Student: The surface this minibinder covers is a mostly helical face of the flagellar protein FliT, from unclassified Bacteroidota, with hydrophobic side chains flanked by charged ones.

The target sequence is: MSTSDRLDTLLRLGRQIREAAQAEEWDRATDLVTRRTKAFQKIGDEGEEGTSPSDMDRRKLQALFAQNESLAELFRCRRDEIEDELAQIGSLRRAQSSYRENSTESGALHDDLTG

The starting binder is: MRFETVEELLDYIRRERFTQVMMIPEEDGRATVYAYRLEGEDGWVLRRLELRVSEERYDEAYDRAMAVVRQ

Structure prediction before any mutation:
């Protein structure tokens, strides 16, 4: 598989991730992110300085950097929404548990908040 | 190339004058970082790097790396 084909695959996966997120299909979006991450492992594996591929590969790579920035923001916003919801639930749980957890200073939110 | 701290990664990005980064979270407390710059008239450099970073600190590391390349 050529570098150009690998870049096309990554760009397609990125579009599919955005489409899944827009449809609020978050399990699908997460599965697609896993696939995209694995596909990244085949790019730049031996990459060092100096050699220019075609202009088309350069444009695709630059598009990929822009896409990744957009997707990172999308998932950050989703995590923030989840954290806000859990913080409201956590206020109730802190009231219930502070009586027991006074000495440990443990966090009020569960680790699954990030998932 | 592997970095044990965000500070080492940022120093490297600055020193090498990379202009774009993307960060891909990995399992087991690591992230893959791709750094990019134009070189000369027609060339470019792409580096694949690895950073040790917990899930909890990933967003901060990402934001700091983006801030460096956007200076």
């Amino acid at each position: 598989m050529s570098t150009s084909d690998r870049l096309d695959t990554l760009l397609r996966l990125g579009r599919q991730i955005r489409e899944a997120a827009q449809a609020e299909e978050w399990d699908r979006a997460t599965d697609l992110v896993t696939r995209r991450t694995k596909a990244f492992q085949k790019i730049g594996d031996e990459g060092e300085e100096g050699t220019s591929p075609s202009d088309m590969d350069r444009r695709k790579l630059q598009a990929l950097f822009a896409q990744n920035e957009s997707l990172a923001e999308l998932f950050r916003c989703r995590r923030d929404e989840i954290e806000d919801e859990l913080a409201q639930i956590g206020s109730l749980r802190r009231a219930q548990s502070s009586y027991r957890e006074n000495s440990t200073e443990s966090g009020a939110l569960h680790d699954d908040l990030t998932g | 190339m592997r970095f044990e701290t965000v500070e080492e990664l940022l120093d490297y990005i600055r020193r090498e004058r990379f202009t774009q980064v993307m960060m891909i979270p990995e399992e087991d407390g690591r992230a893959t970082v791709y750094a990019y710059r134009l070189e000369g008239e027609d060339g470019w450099v792409l580096r694949r790097l690895e950073l040790r970073v917990s899930e909890e600190r990933y967003d901060e590391a990402y934001d700091r790396a983006m801030a460096v390349v956007r200076q």

Tutor: Three binder strands and a helix lie against that face. All structures and binding effects here are computed estimates that only experiments could confirm.

Student: The binder's Y34 rests on the target's F40 and F65, and its W44 on the target's P53 and L61. Is Y34→E/W44→L positive, negative or null for affinity?

Tutor: Strongly negative, most likely. No reliable pose emerges. Removing two aromatic rings and putting a charge beside phenylalanines may both cost something, but their effects can't be separated.

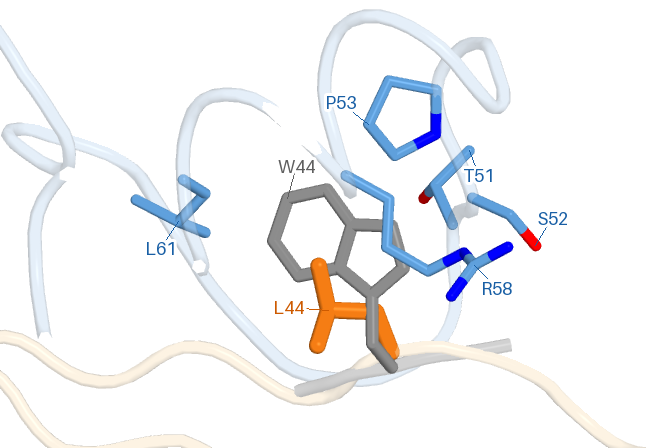
W44→L overlaid on the earlier pose near target P53 and L61, with the old side chain gray, the new one orange and target residues blue. Here and below, any dashes link polar atoms that lie close in one sampled model; the text counts only contacts that most of the models share.

Student: Binder R47 forms salt bridges with the target's E48 and E49. Is R47→V likely to make the binder stickier?

Tutor: No, likely unchanged. Valine finds no lasting partner, and binder Y36 loses touch with target Q62. Salt bridges to a loop may be worth little when water competes for the charges.

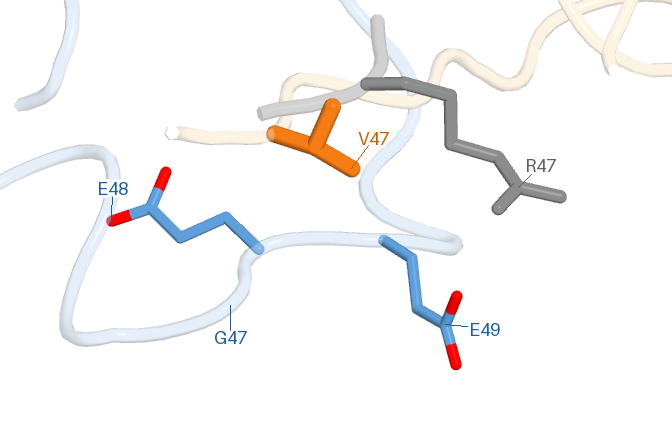
R47→V beside target E48 and E49.

Student: Does binding get worse or better with Y34→R, replacing the ring that sits on target F40 and F65?

Tutor: Most likely neither. Arginine lies against F40 and hydrogen-bonds to its backbone, while binder W44 picks up target T3. The long chain and polar tip may make up for the lost ring. The starting binder remains the best design so far.

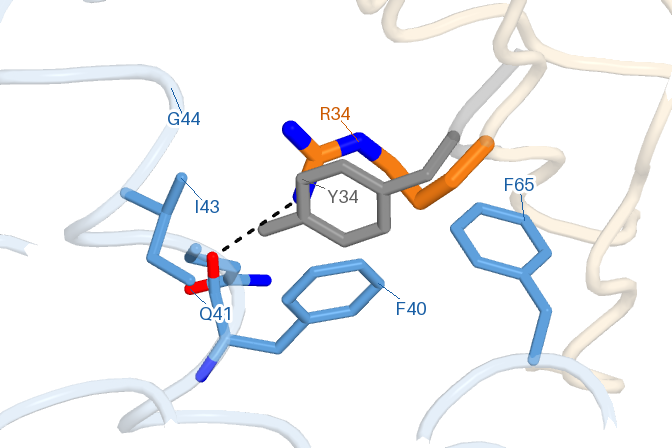
Y34→R with target F40 and F65.

Student: Binder M22 nestles among the target's F40, F65 and N68, while binder E55 has no steady partner. How does M22→F/E55→K stack up?

Tutor: Far behind, by prediction, with no dependable pose. A rigid ring may not fit where flexible methionine does, though the charge reversal could also contribute.

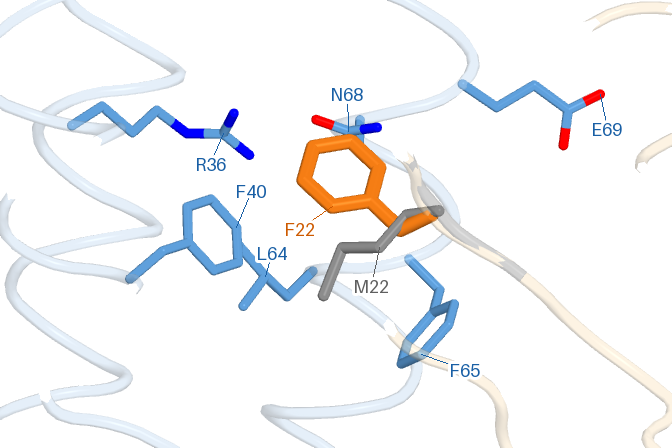
M22→F overlaid on the earlier pose, among target F40, F65 and N68.

Student: Binder Y36 covers the target's L61, Q62 and F65. Does M22→V/Y36→E, which also shortens that methionine, impair binding?

Tutor: Yes, binding is predicted to suffer, and the placement becomes uncertain. Valine may not reach far enough, and glutamate is a poor partner for leucine and phenylalanine. Either could be responsible.

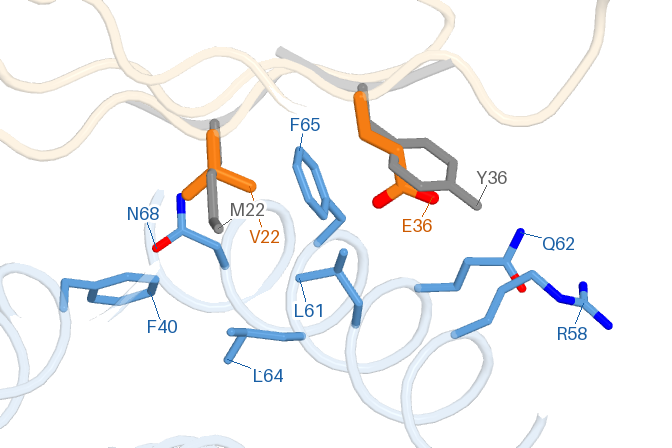
M22→V/Y36→E overlaid on the earlier pose, near target F40, L61 and F65.

Student: Should I expect Y34→Q, again at the contact with target F40 and F65, to leave binding intact or change it?

Tutor: Expect a change for the worse, with no trustworthy pose. Since arginine is tolerated, polarity alone can't be the problem. Glutamine perhaps lacks the reach and broad surface that tyrosine and arginine offer F40.

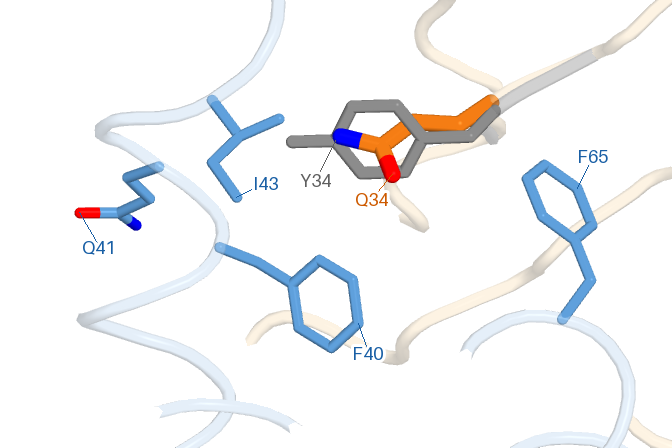
Y34→Q overlaid on the earlier pose, near target F40 and F65.

Student: On the binder's helix, R70 pairs with the target's E69. How do you rate R70→E for affinity?

Tutor: Null, most likely. Two negative charges now sit close together, and the pose shifts. That movement may absorb the repulsion, and the original salt bridge seems dispensable.

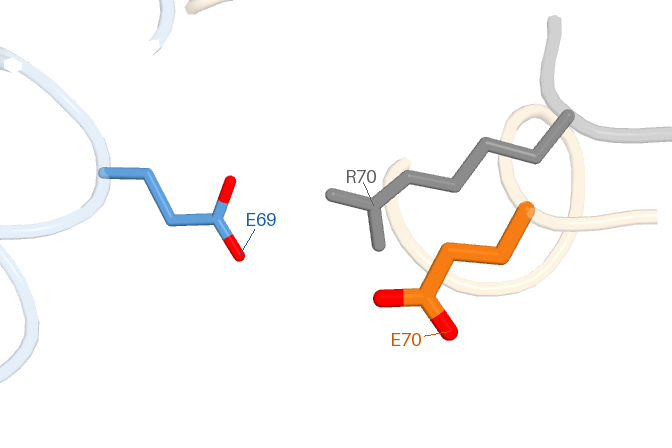
R70→E beside target E69.

Student: Binder Q20 leans on target F65, and binder M23 only grazes target N68. Is Q20→M/M23→Q likely to be stickier?

Tutor: No, likely less sticky, and there is no convincing pose to inspect. Methionine would seem to suit a phenylalanine neighbor, so the contacts don't explain the loss.

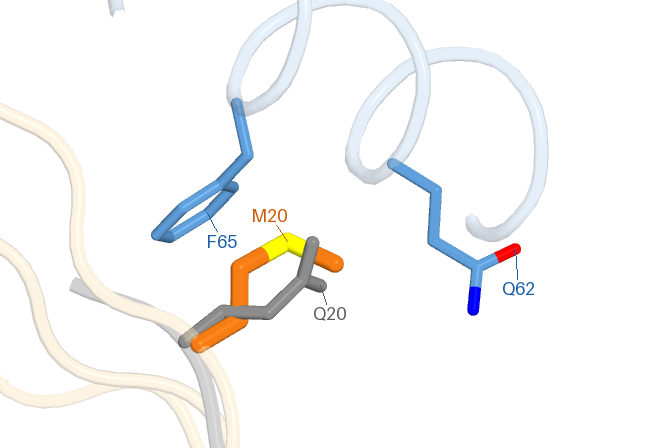
Q20→M overlaid on the earlier pose, near target Q62 and F65.

Student: Binder E41 is in a loop with no stable target contact, and W44 lies on target P53 and L61. Is binding worse or better with E41→D/W44→Y?

Tutor: Much better, most likely. Tyrosine keeps both contacts, D41 brushes target R58, and the backbone of binder D42 gains a hydrogen bond to R58. The loop may settle more snugly around that arginine, though neither substitution can take sole credit. This becomes the best design so far.

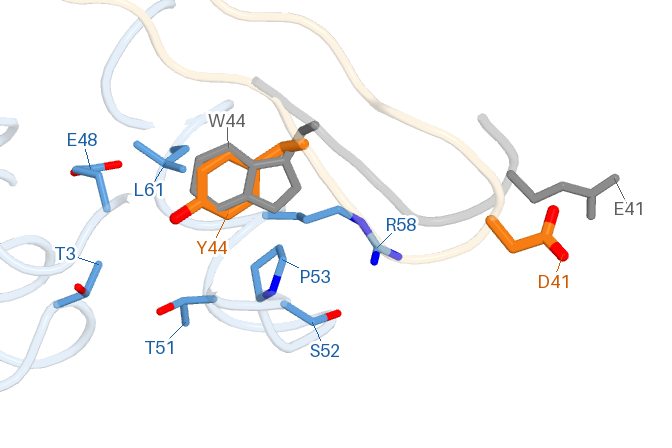
E41→D/W44→Y with target P53, R58 and L61.

Student: In that design, binder M22 touches target F40, L64, F65 and N68, and binder L38 skims target R58 and Q62. How does M22→Q/L38→I compare?

Tutor: It is predicted to fall far behind, without a credible pose. Burying an amide in that hydrophobic patch is plausibly costly. Still, each substitution at M22 has come with a second one, so its importance is an inference.

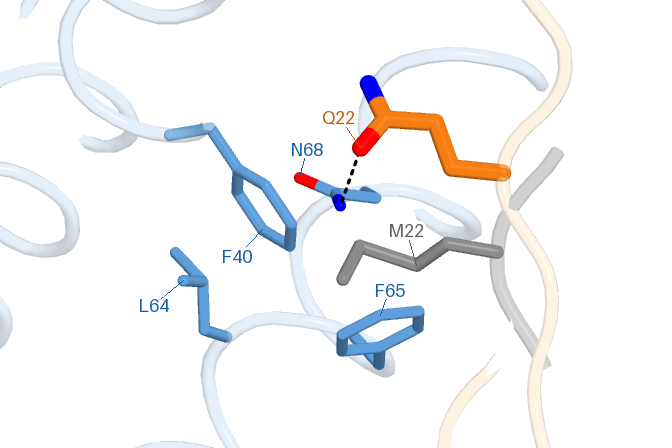
M22→Q among target F40, L64, F65 and N68.

Student: Binder E26 just reaches target Q41, and Y44 sits on target P53 and L61. Does E26→R/Y44→L impair binding?

Tutor: Yes, in the prediction. Arginine makes only glancing contact with target T37 and Q41, while leucine keeps P53 but trades L61 for R58. An aromatic ring may span P53 and L61 better, although E26→R could share the blame.

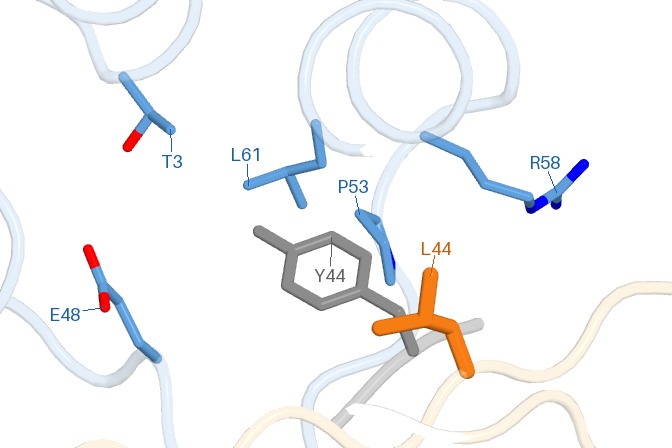
Y44→L with target P53, R58 and L61.

Student: Binder Y62 rests on target A72, and binder D63 forms a salt bridge with target R76. Should I expect Y62→F/D63→Y to change binding?

Tutor: Yes, probably for the worse. Phenylalanine still meets A72, but the new tyrosine finds no steady partner. The lost salt bridge is a plausible cause, as is the missing hydroxyl at position 62.

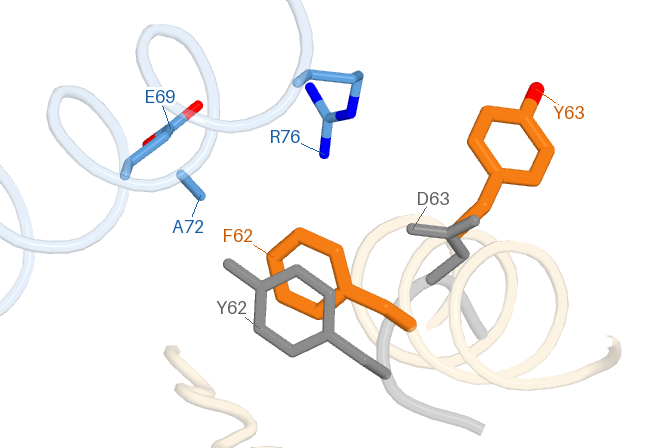
Y62→F/D63→Y with target A72 and R76.

Student: Binder Y36 lies across target L61, Q62 and F65, and binder M66 against target E69. How do you rate Y36→L/M66→L?

Tutor: Strongly positive, most likely. L36 keeps L61 and F65, and L66 keeps E69. Binder Q20 now reaches target Q62, binder M23 gains a backbone hydrogen bond to target N68, and binder G40 replaces D42 in bonding to target R58. A smaller residue at 36 may let the sheet sit closer, but L66 could matter too. Both carry forward in the best design so far.

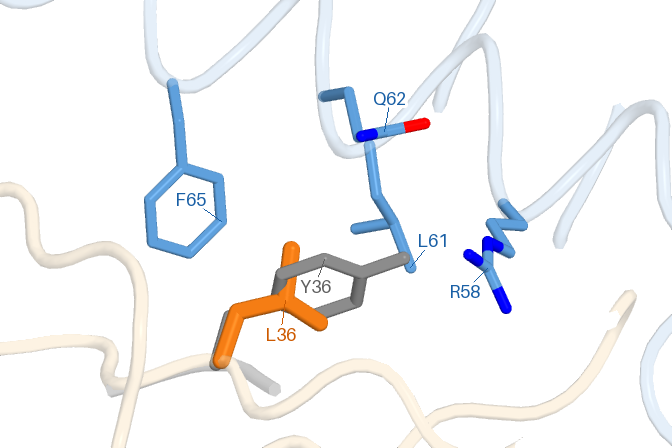
Y36→L with target L61, Q62 and F65.

Student: The backbone of binder G43 hydrogen-bonds to target R58, and L66 lies against target E69. Is G43→P/L66→I likely to be stickier?

Tutor: No, likely far less sticky. Proline touches target T51 in place of the R58 bond, isoleucine hardly reaches E69, and binder Q20 loses target Q62. Proline restricts the backbone and may distort the neighboring loop, while branched isoleucine suits a helix less than leucine does.

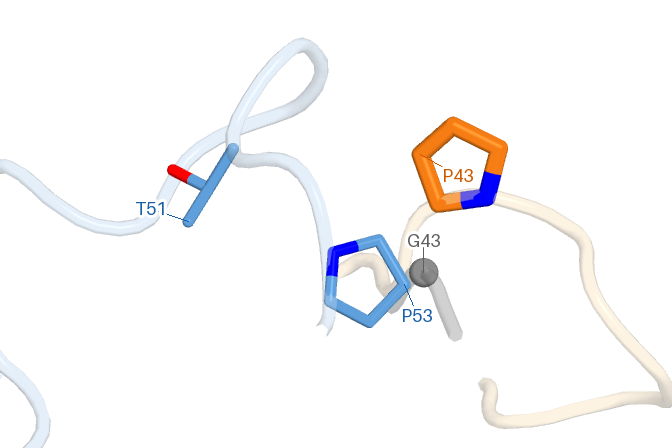
G43→P near target T51 and P53, with the old binder laid onto the new pose.

Student: Binder E39 makes only faint contact with target R58. Does binding get worse or better with E39→L?

Tutor: Better, most likely. The backbone of L39 hydrogen-bonds to R58. Binder Y44 gains a hydrogen bond to target E46 and contact with target D57, and binder L46 pairs backbone to backbone with E46. The benefit seems indirect, perhaps from a better seated strand and loop. This is now the best design so far.

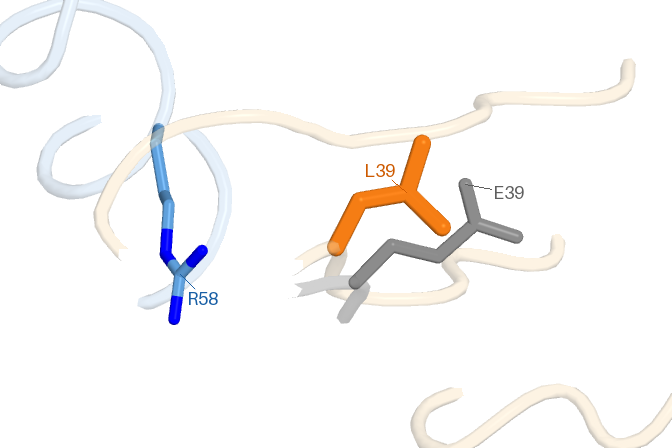
E39→L beside target R58.

Student: Binder A35 is barely in contact with target F65. How does A35→E stack up?

Tutor: Behind, by prediction. Glutamate still only grazes F65, but contacts shift along the next strand. Binder Y44 loses target E46, P53 and D57, binder V45 meets target E49, and binder Y44 and L46 form backbone bonds with target G50 and E48. This alternative pairing with the target's loop seems less favorable.

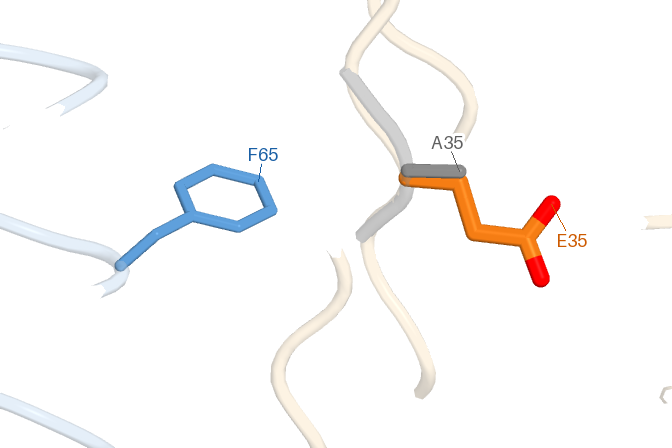
A35→E near target F65.

Student: Binder Y34 now contacts target F40, I43 and F65, hydrogen-bonding to the backbones of the first two. Binder D59 touches target R76 and forms a salt bridge with R79. Does Y34→N/D59→W impair binding?

Tutor: Yes, severely, according to the prediction. Asparagine retains only the packing on F40, and tryptophan lies on target A72, F75 and R76 without the salt bridge. Binder I24, L39 and D42 also lose their respective contacts with target F40, R58 and D55. A short residue at 34 fits the earlier glutamine result, but D59→W may add to the loss.

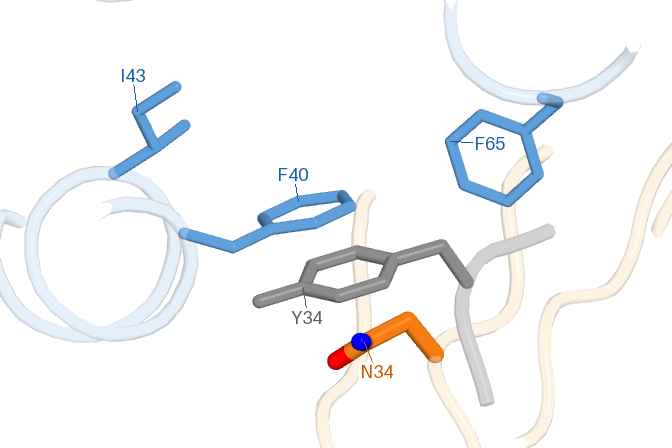
Y34→N with target F40, I43 and F65.

Student: Which design comes out best overall?

Tutor: The one carrying Y36→L/E39→L/E41→D/W44→Y/M66→L. It is predicted to bind far better than the start, with a confidently modelled interface.

Its sequence is: MRFETVEELLDYIRRERFTQVMMIPEEDGRATVYALRLLGDDGYVLRRLELRVSEERYDEAYDRALAVVRQ

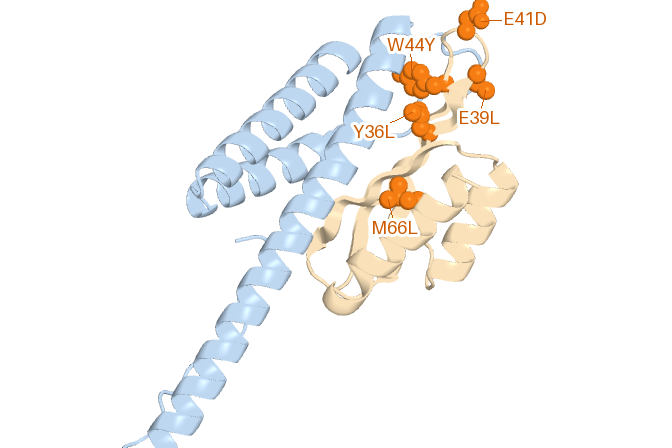
The final complex, with the target pale blue, the binder pale orange and side chains that differ from the start as orange spheres.

Student: So what does this target want from a binder?

Tutor: The predictions favor hydrophobic cover for the target's F40, L61 and F65: flexible methionine at binder position 22, leucine at 36, and a large residue at 34, where tyrosine serves and arginine is tolerated in the starting design. They favor an aromatic ring, tyrosine in the best design, at 44 over target P53 and L61. They also favor a binder turn with L39, G40, D41 and G43 offering backbone hydrogen bonds to target R58.

On the binder's helix, the favored design has Y62 on target A72, leucine at 66 against target E69, and aspartates at 59 and 63 facing target R79 and R76. The salt bridges from binder R47 and R70 appear to matter less.

The predictions argue against shorter polar residues at binder position 34 and glutamate at 35. With less certainty, because these come in pairs, they also disfavor replacing M22, glutamate at 36, proline at 43, leucine at 44 and swapping either helix aspartate for an aromatic residue.